Minibinder mutations against a putative bacterial pterin-4-alpha-carbinolamine dehydratase

Target sequence: MSNLKDEKCVPCMGGIPPLSLAAIRTYQPEAPDWELLEEDGIQKIRRNFAFDKYPLALAFVQQVGMLAEDEGHHPVMVVEWGRVTVTWWTHKIKGLHRNDFIMAAKSDDLYQALVAN

Starting binder sequence: QTPEESEALIQLADFSFPIAERLMAGKDKELKRLMANYMIAMKASDKAPNDKTLFAALIATVRAVVAHMKRLQ

Structure prediction before any mutation:
Amino acid sequence: MSNLKDEKCVPCMGGIPPLSLAAIRTYQPEAPDWELLEEDGIQKIRRNFAFDKYPLALAFVQQVGMLAEDEGHHPVMVVEWGRVTVTWWTHKIKGLHRNDFIMAAKSDDLYQALVAN
Amino acid sequence: QTPEESEALIQLADFSFPIAERLMAGKDKELKRLMANYMIAMKASDKAPNDKTLFAALIATVRAVVAHMKRLQ
């Protein structure tokens, strides 16, 4: 079993291609609840996180935000009543990097810990 | 896709940072050639993901890049 949630993001310097579709398919089992999508020619991964209390959704956004600062890699997040939508991709390569799957796994871990309490 | 093919794809992804560094330095012409081959094969295979011949070609380029990087360690 891969332990992506335990890995650190590496700096992305650009100048390399994004992950191939085959590589993405190899990582998808590590983040099975994340949807692969394409917007404006850029592949991204996205997950909706459910909440029944808005303050808990805000707490999740704060935790993912602090994670993003710690790793130096930042998502798009949309918070609304009952749901937080998180989207990961790597701007410098206009697509997906191993870092995006690392952050997806860490986001899942934060959610699980938050809603288990 | 076999476990060995999946491992090769993961290994290439693991080398992303040292590959970028070495390409930026501009002194490894073989790596530049191997990465160009990879990019061509990747684009072809991504456009026809069920084509086993294109996928086999992609994996061959992945293994070539990985082998090159391993010799540098």

All structures and binding effects reported here were computed, and none was measured.

Variant 1. The binder's first helix took L to F at position 9, F to M at 17 and A to G at 20. L9 had packed against target A22 and A23, F17 against target V10, P11 and M13, and A20 against M13. The prediction was a regression from the running best, the starting design. No reliable pose emerged, and the mutations could not be judged separately.

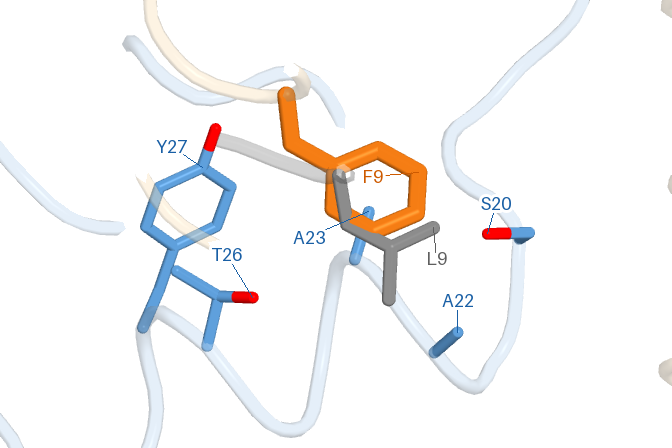
L to F at binder position 9 near target A22, A23 and T26, with the old side chain gray, the new one orange and target residues blue. Dashes in these pictures mark polar contacts in a single prediction; a bond that most other predictions lack is treated as absent in the text.

Variant 2. L to N at position 9 replaced only the leucine resting on target A22 and A23. This likely made the binder much looser than the running best. Its placement became uncertain, suggesting that these alanines' methyl groups suited a nonpolar partner better than an amide.

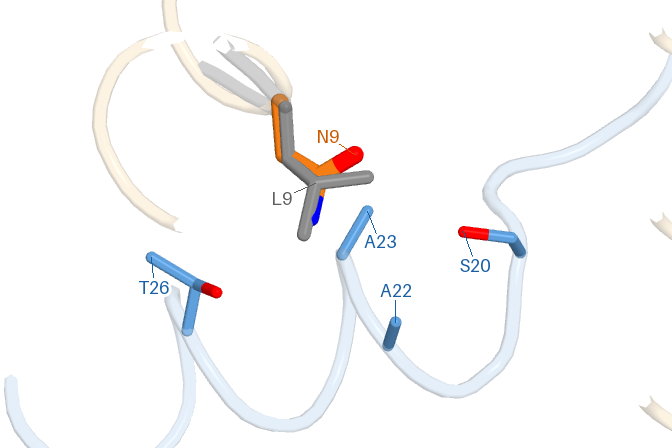
L to N at position 9, overlaid on the earlier pose, near target A22 and A23.

Variant 3. Q to E at position 1 changed a residue hydrogen-bonded to target T26, and L to D at 9 changed the partner of target A22 and A23. The variant was expected to fall far short of the running best in binding. No dependable pose was found. Burying a carboxylate against alanines may have been costly, although Q1 changed too.

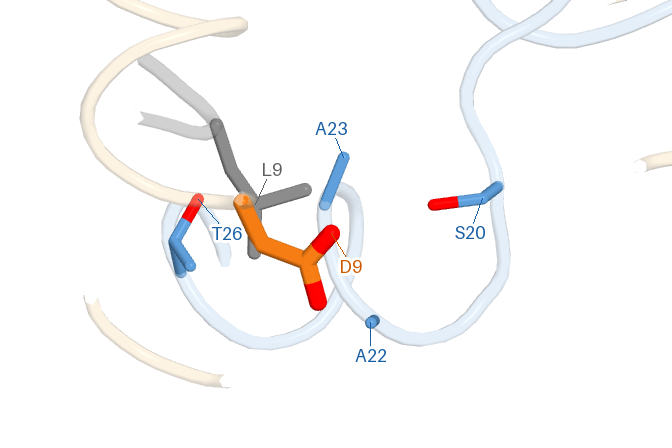
L to D at position 9 near target S20, A22 and A23.

Variant 4. The mutations were D to W at position 14 and S to T at 16. D14 had formed a salt bridge with target R98, and S16 a hydrogen bond with target H97. The model indicated a large regression from the running best, with no trustworthy pose. Tryptophan's bulk and lack of charge were plausible causes, but neither mutation was isolated.

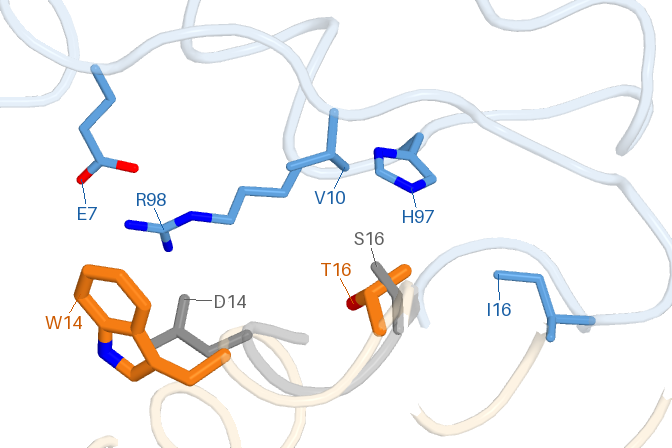
D to W at position 14 and S to T at 16, overlaid on the earlier pose, near target H97 and R98.

Variant 5. L to A at position 9 shortened the side chain on target A22 and A23, while A to E at 20 put a charge where alanine had touched target M13. Much looser binding than the running best's was predicted. The pose was unresolved, and either mutation could have spoiled nonpolar packing.

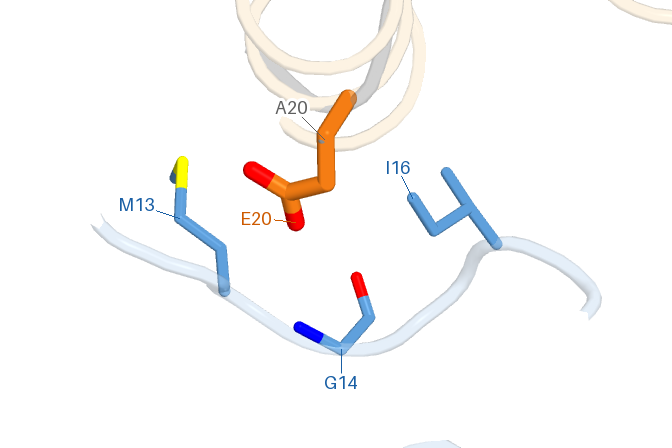
A to E at position 20, overlaid on the earlier pose, near target M13, G14 and I16.

Variant 6. A to F at position 20 came with Y to H at 38, in the second helix. The old residues had lain against target M13 and P17, respectively. The variant was expected to bind far less well than the running best. It had no convincing pose. Phenylalanine may have crowded the target loop, or histidine may have covered the proline poorly.

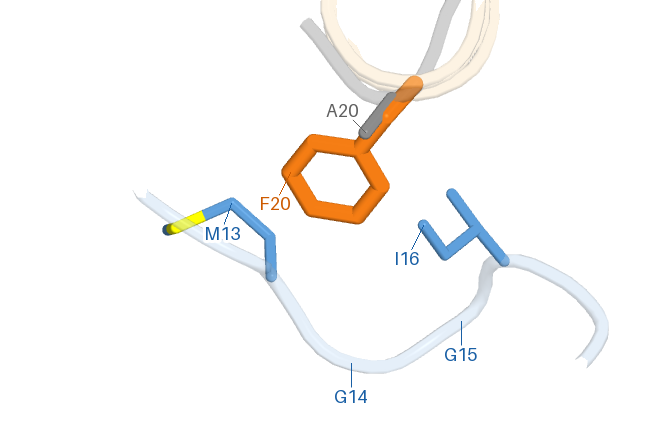
A to F at position 20 near target M13, G14, G15 and I16.

Variant 7. L to K at position 9 and M to S at 42 replaced side chains touching target A22 and A23, and target P17 and S20, respectively. The computed result was a steep regression from the running best, without a settled pose. Lysine probably suited the alanines poorly, and serine may have been too short to reach the target.

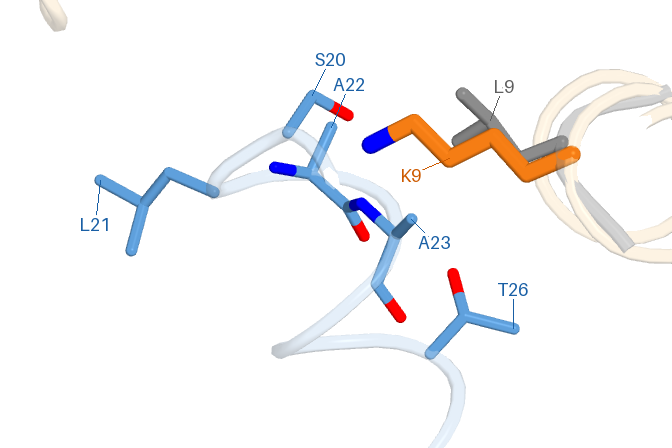
L to K at position 9, overlaid on the earlier pose, near target A22, A23 and T26.

Variant 8. D to L at position 14 changed only the salt-bridge partner of target R98. This likely made the binder looser than the running best. The complex could not be modelled with confidence. Together with variant 4, this suggested that the arginine favored an opposite charge over a hydrophobic neighbor.

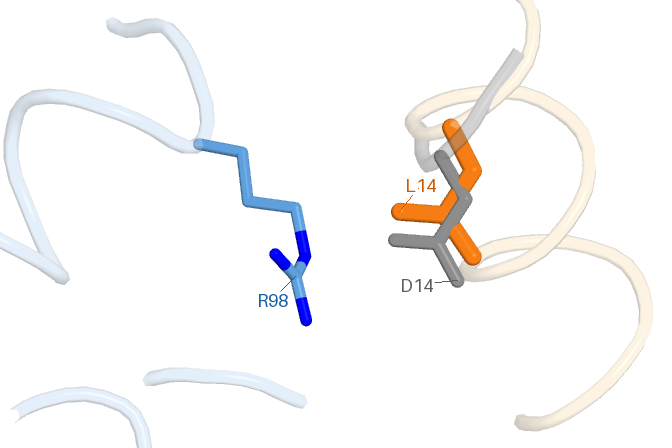
D to L at position 14 beside target R98.

Variant 9. A to R at position 13 enlarged a residue that had sat against target Y27. The variant was expected to fall well below the running best in binding. No reliable pose was obtained. Arginine was perhaps too long for the space, and its charge may have been unwelcome near target R98.

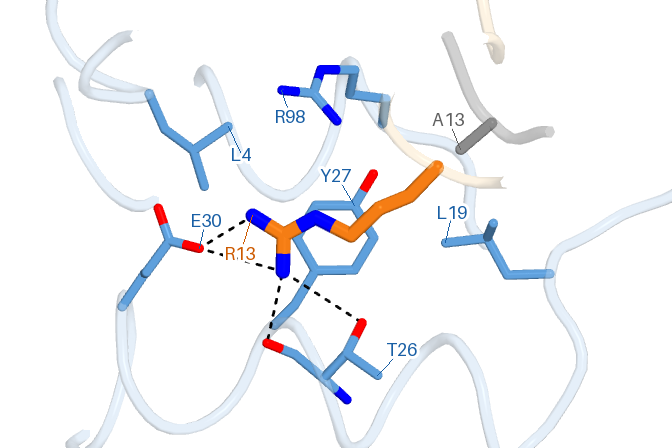
A to R at position 13 near target L19, Y27, E30 and R98.

Variant 10. L to S at position 23 and L to I at 58, in the third helix, altered residues that had only grazed target G15 and A22, respectively. A large regression from the running best was predicted, and the pose was uncertain. Such faint contacts did not explain the loss; the binder's own packing may have suffered.

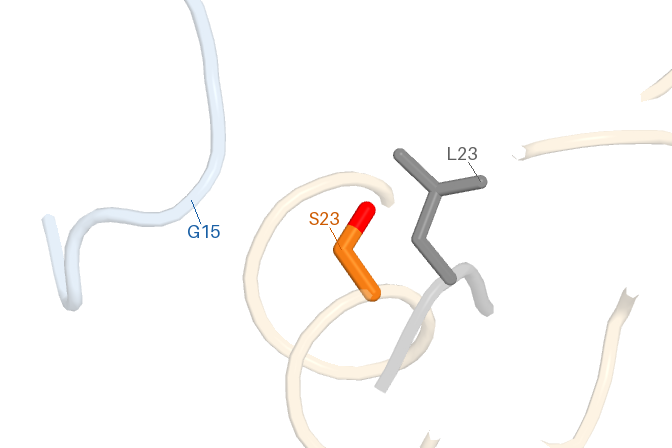
L to S at position 23 near target G15.

Variant 11. S to N at position 6 and L to E at 58 replaced residues in marginal contact with target T26 and A22, respectively. The pair likely made the binder tighter, and the variant became the running best. N6 packed against T26, and E58 hydrogen-bonded to target S20. Binder Q1 gained contact with A22 and L9 with T26, while P49 left target L21. Polar side chains plausibly suited these hydroxyl-bearing target residues, though the credit could not be divided.

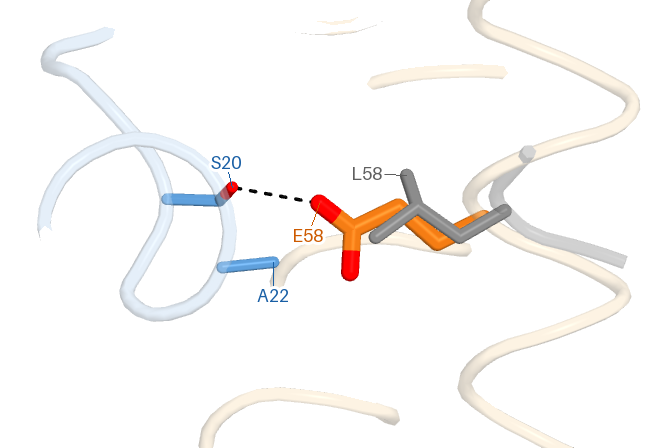
L to E at position 58 near target S20 and A22.

Variant 12. The mutations were I to T at position 10, I to K at 19 and M to L at 39. I10 had packed on target M1 and T26, I19 had brushed target I16, and M39 had covered target P17. The variant was expected to fall short of the running best in binding. T10 hydrogen-bonded to target Y27, K19 found no stable partner, and L39 stayed on P17. Binder Q1 and N6 gained hydrogen bonds to T26, but L9 lost T26, S16 its bond to target H97, and F17 target P11. Lost packing may have outweighed the new bonds.

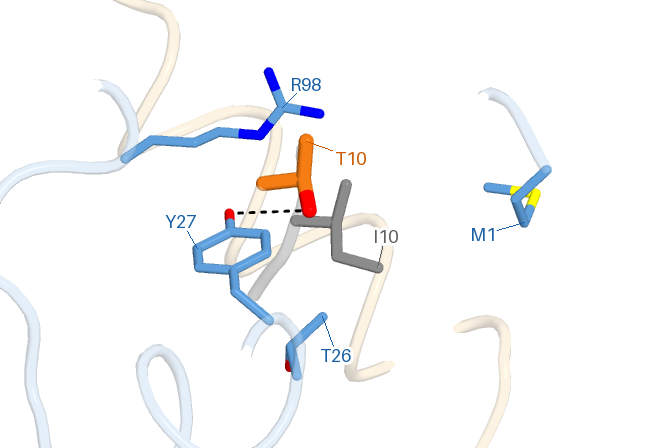
I to T at position 10 near target M1, T26 and Y27.

Variant 13. F to M at position 17, A to K at 20 and E to Q at 21 changed residues that had all touched target M13, with F17 also reaching P11. The prediction was a severe regression from the running best. M17 kept only M13, and Q21 had no lasting contact. K20 lay along target G14, G15 and I16, hydrogen-bonding to the G14 backbone. Binder A13, S16 and M35 lost their links to target Y27, H97 and P17, so the long lysine may have displaced the binder.

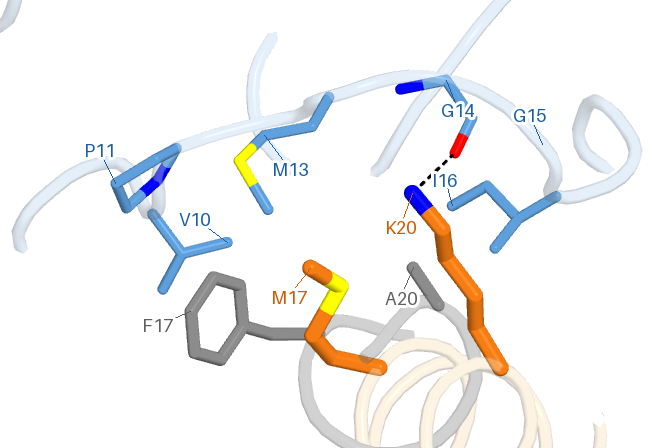
A to K at position 20 and F to M at 17 near target P11, M13, G14, G15 and I16.

Variant 14. F to L at position 55 shrank a third-helix residue that had packed against target A22. This likely made the binder tighter, and it was carried into the running best. L55 hardly reached A22, while binder P49 gained a backbone hydrogen bond with target R25. Binder I10 and A13 lost their packing on target T26 and Y27, and S16 its bond to H97. The smaller side chain may have let the binder reseat, but the contacts did not clearly explain the gain.

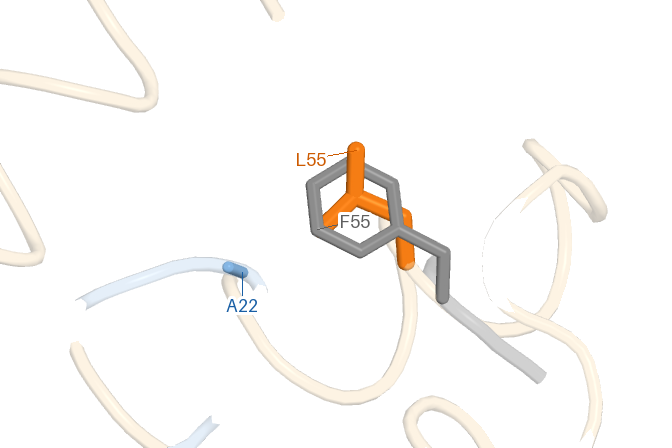
F to L at position 55 beside target A22.

Variant 15. M to F at position 35 swapped a flexible side chain on target P17 for a ring. The variant was expected to bind much less well than the running best. F35 still touched P17, but binder Y38 no longer did. The rings may have competed for the proline, though that alone hardly explained so large a drop.

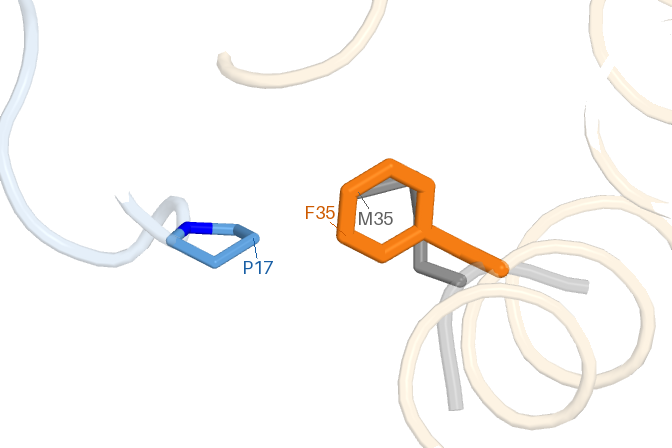
M to F at position 35 beside target P17.

Variant 16. S to E at position 16 accompanied F to M at 17 and M to F at 35. S16 had skimmed target V10, I16 and H97, F17 had packed on target P11 and M13, and M35 on target P17. The model showed essentially no change from the running best, which was retained. E16 packed on I16 and H97 and hydrogen-bonded to the histidine, while M17 and F35 kept their predecessors' partners. Binder Q1, N6 and I10 gained contacts with target T26, while L9 lost T26, E21 lost M13 and Y38 lost P17. Glutamate's longer reach may have offset the cost of F35.

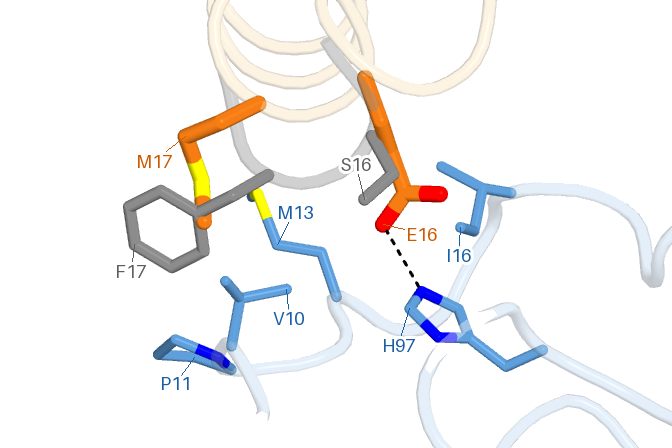
S to E at position 16 and F to M at 17 near target P11, M13, I16 and H97.

Variant 17. S to E at position 16 and M to F at 35 were joined by M to R at 42. S16 had lightly touched target V10, I16 and H97, M35 had met target P17, and M42 both P17 and S20. The combination likely made the binder tighter than the running best, and it was kept. E16 again engaged I16 and H97, and F35 stayed on P17. R42 packed on S20 and hydrogen-bonded to the backbone of target P18 and L19. Binder N6 and I10 gained contacts with T26, while L9, F17 and E21 lost T26, P11 and M13, respectively. Arginine's donors plausibly suited the loop's carbonyls, but this variant also differed from variant 16 in retaining F17.

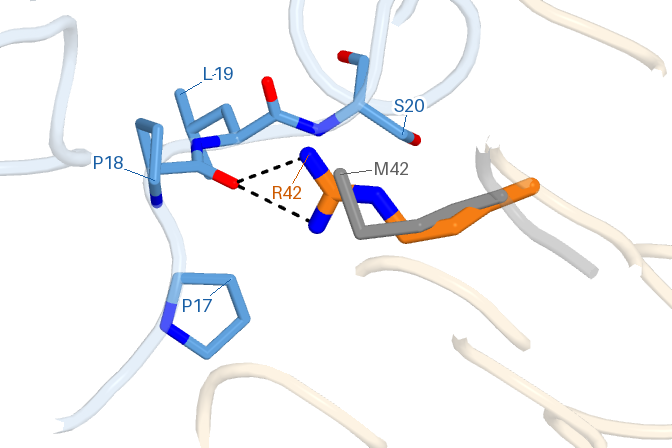
M to R at position 42 near target P17, P18, L19 and S20.

Variant 17 was the overall best, predicted to bind far better than the start, with a confidently modelled interface. It carried N6, E16, F35, R42, L55 and E58.

Final binder sequence: QTPEENEALIQLADFEFPIAERLMAGKDKELKRLFANYMIARKASDKAPNDKTLLAAEIATVRAVVAHMKRLQ

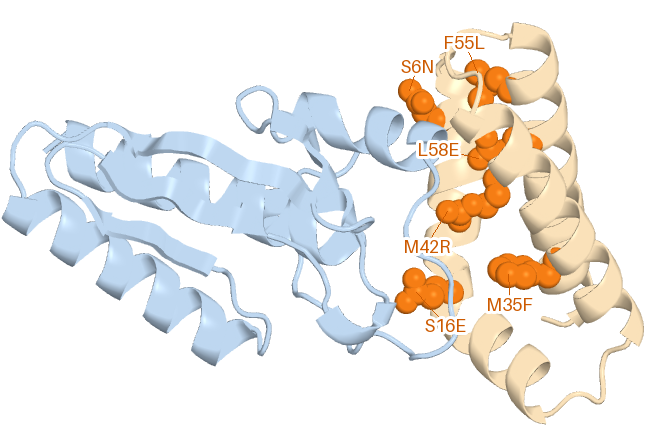
The final complex, with the target pale blue, the binder pale orange and side chains differing from the start as orange spheres.

The predictions favored a nonpolar center: binder L9 on target A22 and A23, I10 on T26, F17, a small A20 and M24 around M13, and hydrophobic residues at binder positions 35 and 39 over P17. Around it, they favored matched polar partners: binder D14 for target R98, E16 for H97, Q1 and N6 for T26, E58 for S20, and R42 and D46 for the backbone from P18 to L21. Of the retained mutations, only leucine at 55 was shown to improve predicted binding by itself.

They disfavored a polar residue at binder position 9, loss of the acid at 14, arginine at 13, and phenylalanine at 35 without accompanying changes. Every replacement of A20 also fared worse, although each came with other mutations.